# Fitting a Minibinder to a Bacterial HPt Domain

A surface that mixes oily and charged side chains poses two problems at once: a binder must cover the nonpolar groups while leaving the charges with water or a suitable partner. The helical site on this HPt domain-containing protein from Phascolarctobacterium was such a surface, with phenylalanines and methionines lying among glutamates, arginines and lysines.

Target sequence: MHLQELPQYVAIDIQEALEERFMESEAMYVRFLRKLLTSDDYKLMEEAAAAENWQEVLRYAHNLKGVCATLGLTGLQAQFADIVSLLRNEEYTVAQLQEKLVAVKHEWQRTLQYIEQLESA

Starting minibinder, 93 residues: SIEELIRRLRAMVDSENFRRMLEELKRKGIEDDYNALRNLIPSSRRVIDFYLSWGRPGEPFMYDLLLEYFEAGEILEREVKEAIRTGIGRSQR

Here is the predicted structure of the unmutated complex.
């Protein structure tokens, strides 16, 4: 799959990311997108959630929000931001949090599926 | 550490050395090298500011990104010094 096809499937702002943070290099940008395929942060967030360690969930979600923002993955960025916001405001239920975790899992798996199909530059 | 890398990158792009290189490139009319150096400086600042504005997220991902900026700056410094010495810019090499 060519990089310019990715916005058909994933909420992503490729142009902004390239211009602002990846020196307008598609090769560099694809290498950094593909780093998500080997990152442990999402898995560790899920493990923390299963252990009800909400402080660790917050730490991982905050990191993932920043990584997704850096990559221009606007959909995932917003979903991790929702999790972070919920945990920081102390006005949440576990049910609300689990709902957000289910949603981000779906978007995460979908996003990684398409990133995996990108041509290596 | 990422803080040390940020300090080094900021020191490099804000250095008197880079300022003097820009002046020499302009004076000698070496446009390609001038444009490359003039563009790298604010781009590096934007990446640093972006990282800091988001509460310092995403090590080691952000470390790798900032390292690529720092290494690009080191390479450009060497190329610009050669261009100033010879008068032969990037497009001619």
């Amino acid at each position: 799959m060519h990089l310019q096809e990715l916005p058909q499937y994933v909420a992503i702002d490729i142009q902004e990311a390239l211009e602002e943070r990846f020196m307008e290099s598609e090769a560099m940008y694809v290498r950094f997108l593909r780093k998500l395929l080997t990152s442990d942060d999402y898995k560790l967030m899920e493990e923390a959630a299963a252990a009800e360690n909400w402080q660790e969930v917050l730490r991982y979600a905050h990191n993932l929000k920043g990584v997704c923002a850096t990559l221009g993955l606007t959909g995932l960025q917003a979903q991790f931001a929702d999790i972070v916001s919920l945990l920081r405001n102390e006005e949440y239920t576990v049910a609300q949090l689990q709902e957000k975790l289910v949603a981000v899992k779906h978007e995460w798996q979908r996003t990684l599926q398409y990133i995996e199909q990108l041509e290596s530059a | 550490s990422i803080e040390e890398l940020i300090r080094r990158l900021r020191a490099m792009v804000d250095s008197e050395n880079f300022r003097r290189m820009l002046e020499e490139l302009k004076r000698k009319g070496i446009e390609d090298d001038y444009n490359a150096l003039r563009n790298l400086i604010p781009s590096s600042r934007r990446v640093i500011d972006f990282y800091l504005s988001w509460g310092r997220p995403g090590e080691p991902f952000m470390y790798d990104l900032l390292l690529e900026y720092f290494e690009a700056g080191e390479i450009l410094e060497r190329e610009v010094k050669e261009a100033i010495r010879t008068g032969i810019g990037r497009s001619q090499r």

The binder met the site with helix 3, helix 4 and the loop between them. Every structure and effect described here came from a computational prediction of the interface, not from measurement. Each step mutated the reference, meaning the best design so far, and was compared with it. Residues are the binder's unless marked as the target's.

## Step 1: Y69->E

The mutation Y69->E was made in helix 4, and the predicted outcome was a large decline in binding. Y69 had rested against target R21 and M23 and hydrogen-bonded to the arginine's backbone. The variant could not be placed reliably, perhaps because glutamate lacks the ring's reach and nonpolar surface.

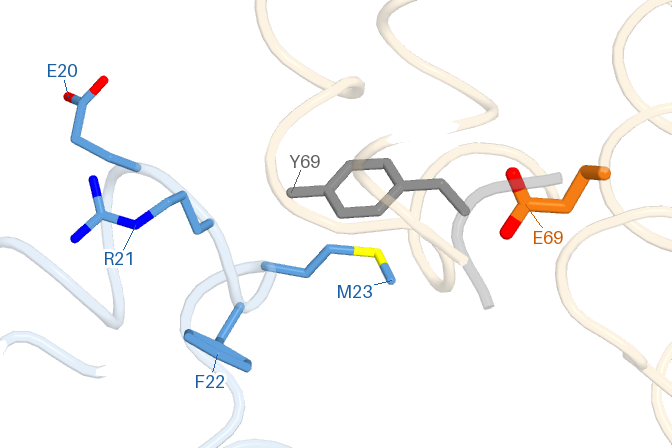
Y69->E overlaid on the reference pose near target R21 and M23, with the old side chain gray, the new one orange and target residues blue. In every panel, a dashed line is a polar contact in that particular model; the discussion ignores those that don't recur across predictions.

## Step 2: F50->D + E68->Y

The F50->D + E68->Y variant was predicted to bind better. On helix 3, D50 exchanged phenylalanine's packing against target R21, A69 and T70 for a salt bridge to that arginine. On helix 4, Y68 gave up a salt bridge but lay across target M23, M28, R31 and F32. Either trade could have supplied the gain, and both entered the reference.

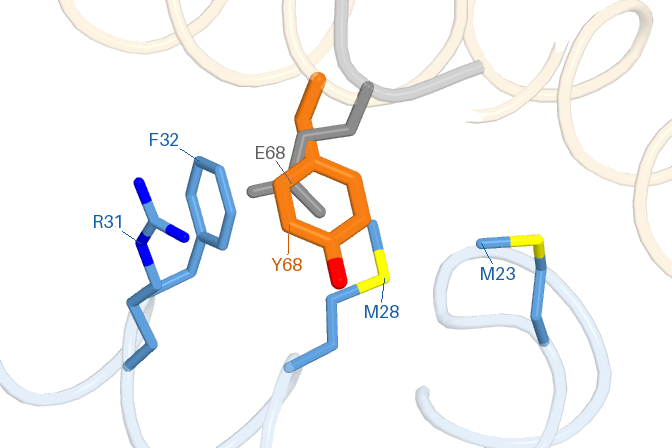
E68->Y beside target M23, M28, R31 and F32.

## Step 3: S43->N + G55->Y

Introducing S43->N + G55->Y left predicted affinity about unchanged. Where S43 of helix 3 had leaned on target R21, N43 hydrogen-bonded to the target backbone from E19 to M23. In the loop, Y55 traded a backbone bond to target H62 for bonds to target G66, V67 and T70. The cost of stripping water from these polar groups may have offset the new bonds, and neither mutation was kept.

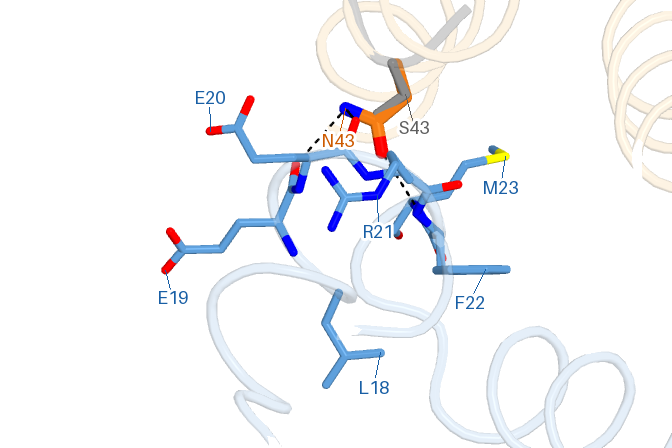
S43->N beside the target stretch from L18 to M23.

## Step 4: P57->L + L65->I

With P57->L + L65->I, the computed result was a steep fall in binding. Loop residue 57 still touched target H62 and G66, and residue 65 of helix 4 still touched target F22 and F32. G55 lost its backbone bond to target H62, but the contacts otherwise explained little. Proline's rigidity or leucine's shape may have mattered.

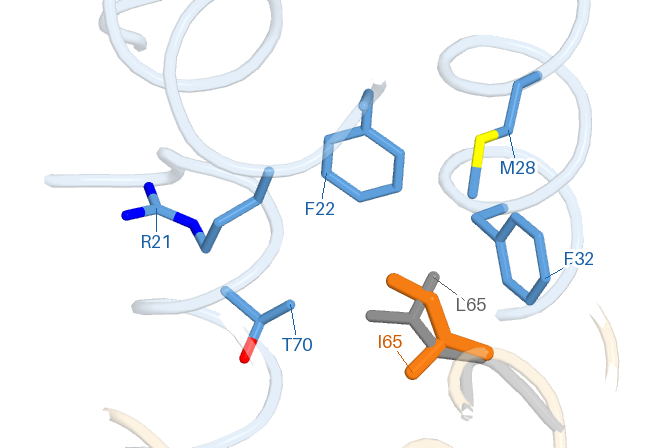
L65->I near target F22, M28 and F32.

## Step 5: F61->Q

The F61->Q variant was expected to bind far worse. From helix 4, F61 had nestled among target F32, K35, V67, T70 and L71, whereas glutamine reached only the lysine. This single mutation suggested that the largely nonpolar pocket needed a bulky hydrophobic occupant, which a new hydrogen bond to the lysine's backbone could not replace.

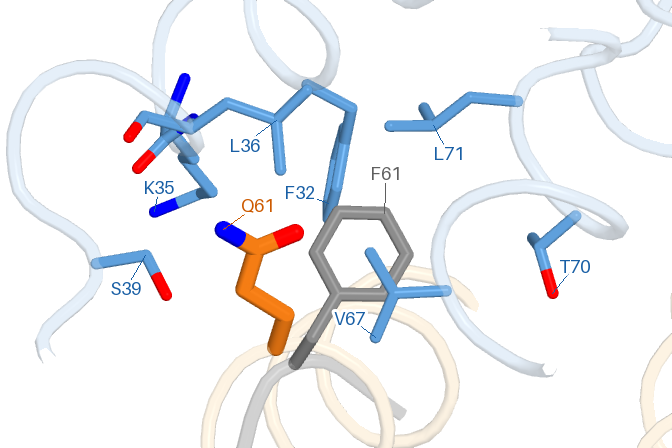
F61->Q among target F32, K35, V67, T70 and L71.

## Step 6: L40->F + D64->L

Together, L40->F + D64->L sharply lowered modelled affinity. L40 of helix 3 had touched target M23, and D64 of helix 4 had formed a salt bridge with target K35. No dependable binding arrangement emerged for the variant. Leucine could not supply the charge pair and phenylalanine may have crowded its neighbors, but their effects were inseparable.

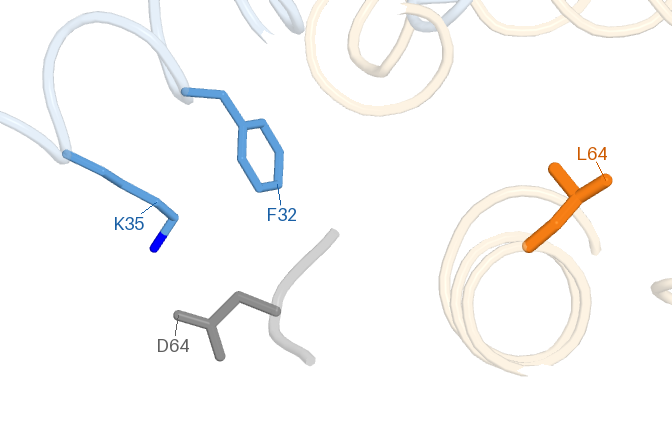
D64->L overlaid on the reference pose beside target F32 and K35.

## Step 7: D50->E + G58->D

The binder received D50->E + G58->D, and predicted binding declined greatly. E50 preserved the salt bridge to target R21. In the loop, however, D58 only grazed target N63, to which glycine's backbone had hydrogen-bonded. Glycine permits turns that other residues resist, so loop strain was plausible, although the longer acid at 50 could also have contributed.

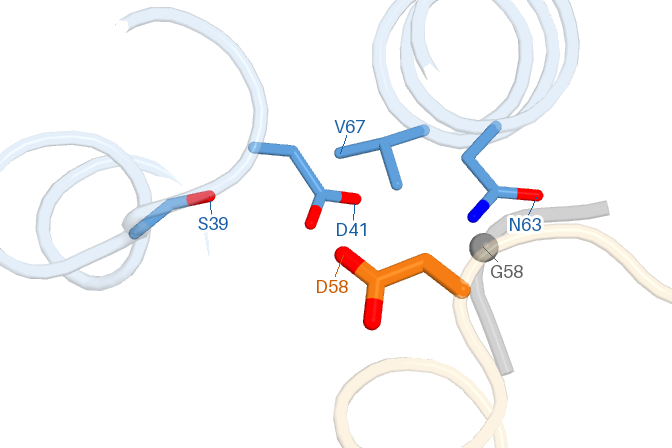
G58->D near target S39, D41, N63 and V67.

## Step 8: F61->D + L65->Y

The F61->D + L65->Y variant bound far worse in the prediction, which yielded no trustworthy complex. Burying aspartate in the pocket that F61 had filled would be costly, while tyrosine might not fit where L65 had met target F22 and F32. The result agreed with step 5 but said little about tyrosine alone.

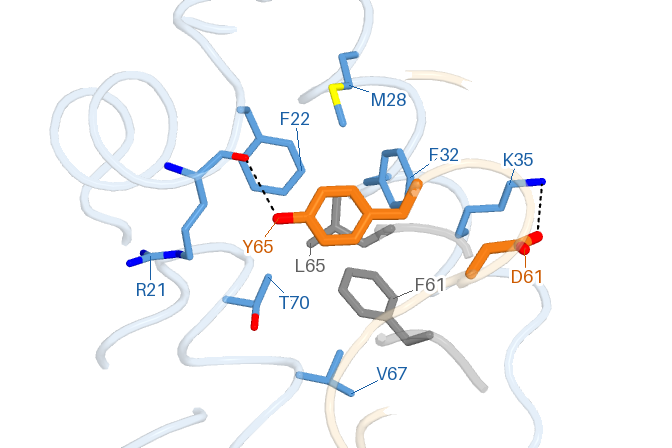
F61->D + L65->Y near target F22, F32, K35, V67 and T70.

## Step 9: L40->S + P57->A

The effect of L40->S + P57->A was a much lower computed affinity. S40 still touched target M23, while A57 kept proline's contact with target H62 but not with target G66. Both mutations removed nonpolar surface, and alanine may also have loosened the loop. Neither could be blamed alone.

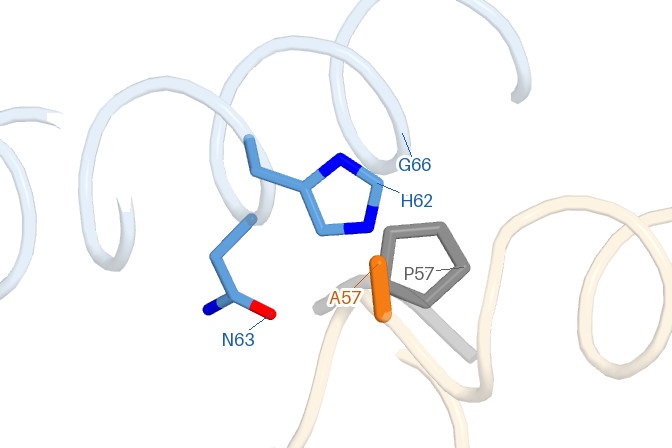
P57->A beside target H62, N63 and G66.

## Step 10: L65->I

When L65->I was made alone, the predicted outcome was a decline. Like leucine, isoleucine contacted target F22 and F32, but nearby F61 lost contact with target T70. Branching closer to the backbone may have disturbed their shared packing. The loss was smaller than in step 4, implying that P57->L had added to the damage there.

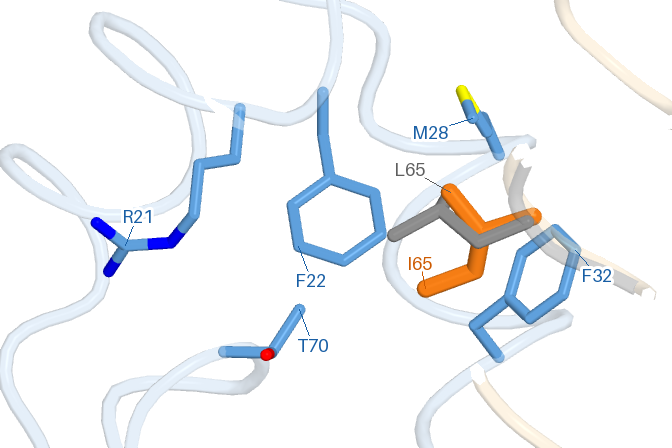
L65->I with target F22, F32 and T70.

## Step 11: D64->Y

The D64->Y variant was predicted to bind much more weakly. Aspartate had packed against target K35 and paired with its charge, whereas the tyrosine variant had no reliable placement. As in step 6, a larger, uncharged residue had replaced the acid, suggesting a need for negative charge, compact size or both.

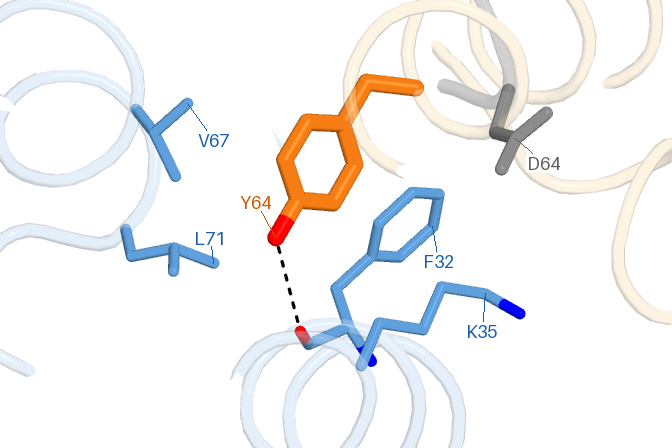
D64->Y near target F32, K35, V67 and L71.

## Step 12: V47->Q

Introducing V47->Q into helix 3 raised predicted affinity. Valine had simply rested against target R21, but glutamine hydrogen-bonded to both target R21 and T70. W54 also shifted its packing from that threonine to the arginine. A longer side chain ending in an amide apparently suited the space between these polar residues, and the variant became the reference.

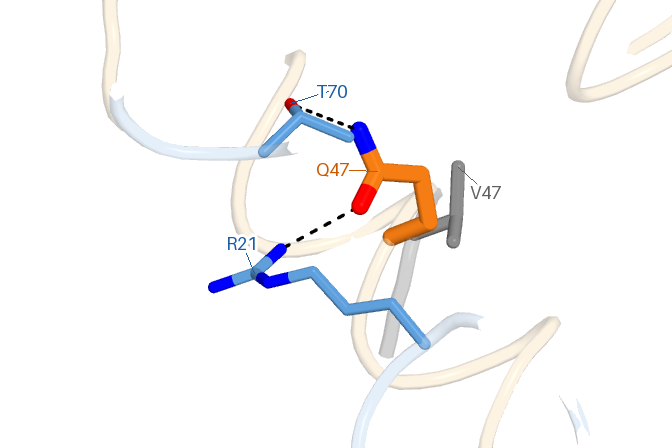
V47->Q with target R21 and T70.

## Step 13: F61->S + Y68->Q

The pair F61->S + Y68->Q brought a large decline in modelled binding. It removed the ring that filled the pocket beside target V67 and L71, along with the ring covering target M28, R31 and F32. The variant's position on the target was uncertain. Given step 5, losing F61 may have been sufficient.

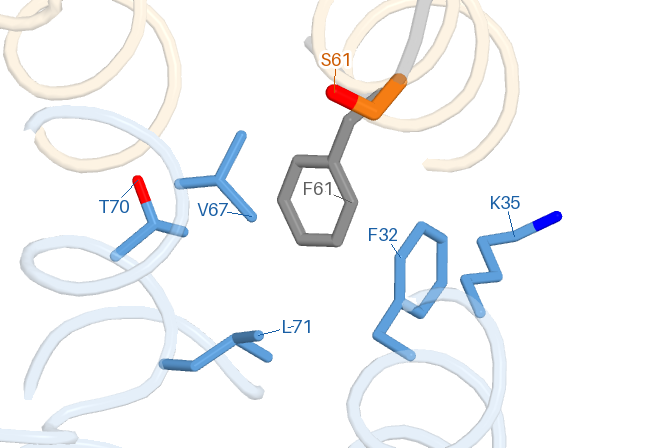
F61->S overlaid on the reference pose among target F32, K35, V67, T70 and L71.

## Step 14: P42->H + Y68->E

The P42->H + Y68->E variant was expected to bind better. Proline had scarcely reached target E20, whereas histidine packed against it and formed a hydrogen bond. Removing proline may also have steadied helix 3. Meanwhile, position 68 regained its starting glutamate and the salt bridge to target R31. Both mutations were carried forward, with their separate contributions unknown.

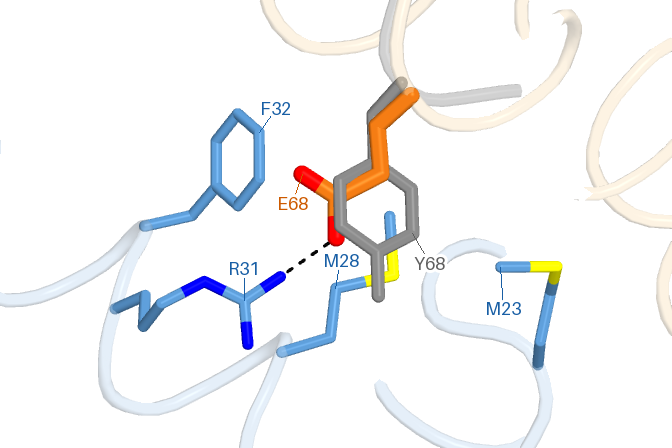
Y68->E beside target M23, M28, R31 and F32.

## Step 15: S43->D + G58->H

Combining S43->D + G58->H greatly lowered predicted affinity. S43 had hydrogen-bonded to the backbone of target E20 and M23, but aspartate merely brushed target E19, possibly repelled by that acidic stretch. H42 also lost its bond to target E20. H58 reached target D41 and V67 but, like aspartate in step 7, gave up the backbone bond to target N63.

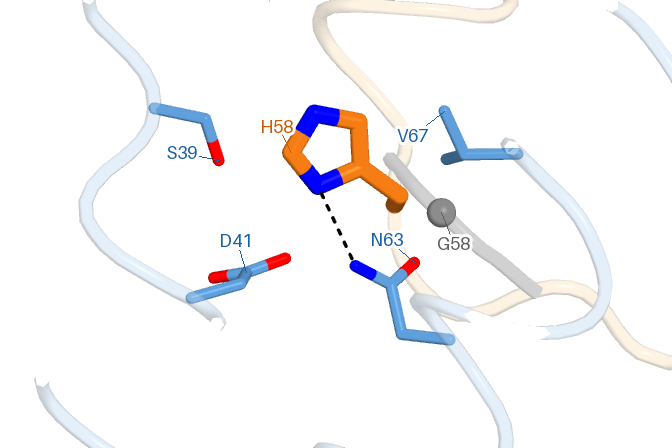
G58->H near target S39, D41, N63 and V67.

## Step 16: A72->R

The mutation A72->R was made in helix 4, with essentially no change in computed binding. Arginine kept alanine's contact with target M23 and added target M28, but approached the like charge of target R31. Extra packing and repulsion may have cancelled, and the reference retained alanine.

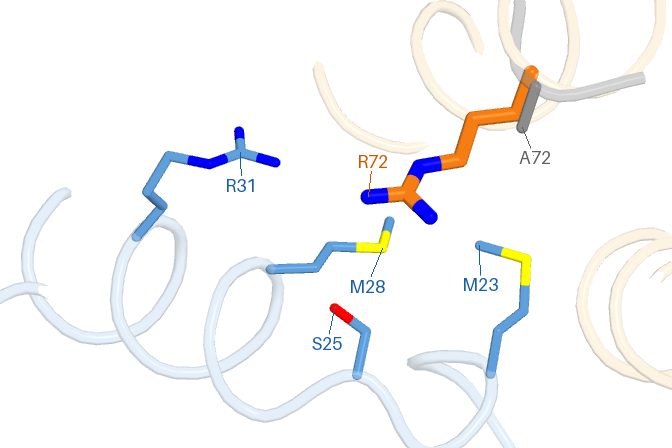
A72->R near target M23, S25, M28 and R31.

## Step 17: M62->Q + E68->K

The M62->Q + E68->K variant was predicted to bind about as well as the reference. On helix 4, Q62 replaced methionine's contact with target G66 by a hydrogen bond to target T70. K68 lost the salt bridge to target R31 but still lay against target M28 and F32. Either the bridge mattered little or the new bond compensated. The pair was not adopted.

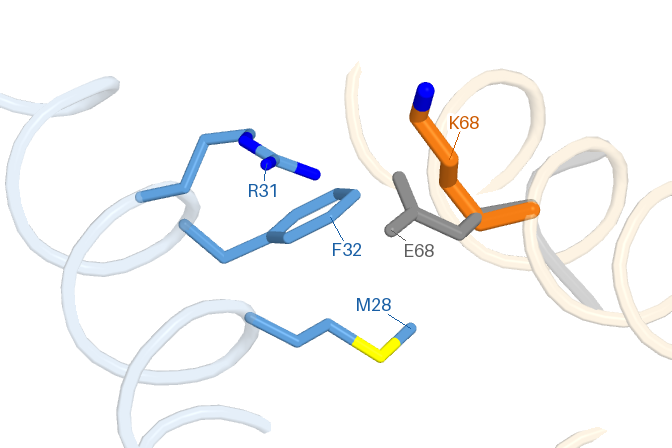
E68->K beside target M28, R31 and F32.

## Step 18: R56->P + E68->M

Introducing R56->P + E68->M lowered expected affinity. Loop residue 56 only skimmed target H62 and N63 before and after, while M68 kept the packing against target M28 and F32 without the salt bridge. Since step 17 had tolerated losing that bridge, proline may have distorted the loop, where P57 lost contact with target H62. Neither mutation was tested alone.

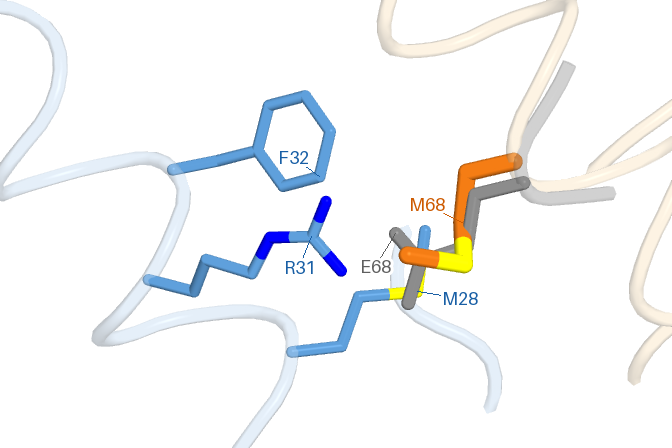
E68->M beside target M28, R31 and F32.

## The resulting design and what the target favored

The best design was the reference established in step 14. It differed from the start by P42->H + V47->Q + F50->D and was predicted to bind far better, with a confidently modelled interface.

Final sequence: SIEELIRRLRAMVDSENFRRMLEELKRKGIEDDYNALRNLIHSSRRQIDDYLSWGRPGEPFMYDLLLEYFEAGEILEREVKEAIRTGIGRSQR

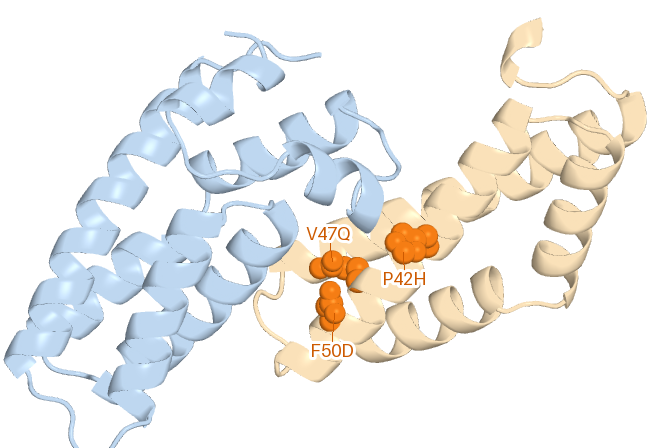
The whole final complex, with the target pale blue, the binder pale orange and side chains that differ from the start as orange spheres.

On helix 4, the predictions favored a nonpolar core: phenylalanine at 61 in the pocket by target F32, V67 and L71, leucine at 65 against target F22 and F32, and tyrosine at 69 over target R21 and M23. Beside these, they favored a compact acid at 64 facing target K35. Positions 68 and 72 appeared more permissive.

On helix 3, the favored designs offered polar partners. The clearest was glutamine at 47, linking target R21 and T70. Histidine at 42 for target E20, serine at 43 for the neighboring target backbone and aspartate at 50 for target R21 had support only from paired mutations, as did keeping P57 and G58 in the loop.

The predictions argued against polar replacements at 61, isoleucine at 65, glutamate at 69 and bulky neutral residues at 64. They also gave no reason to add contacts for their own sake, since extra hydrogen bonds or packing sometimes left computed binding where it was.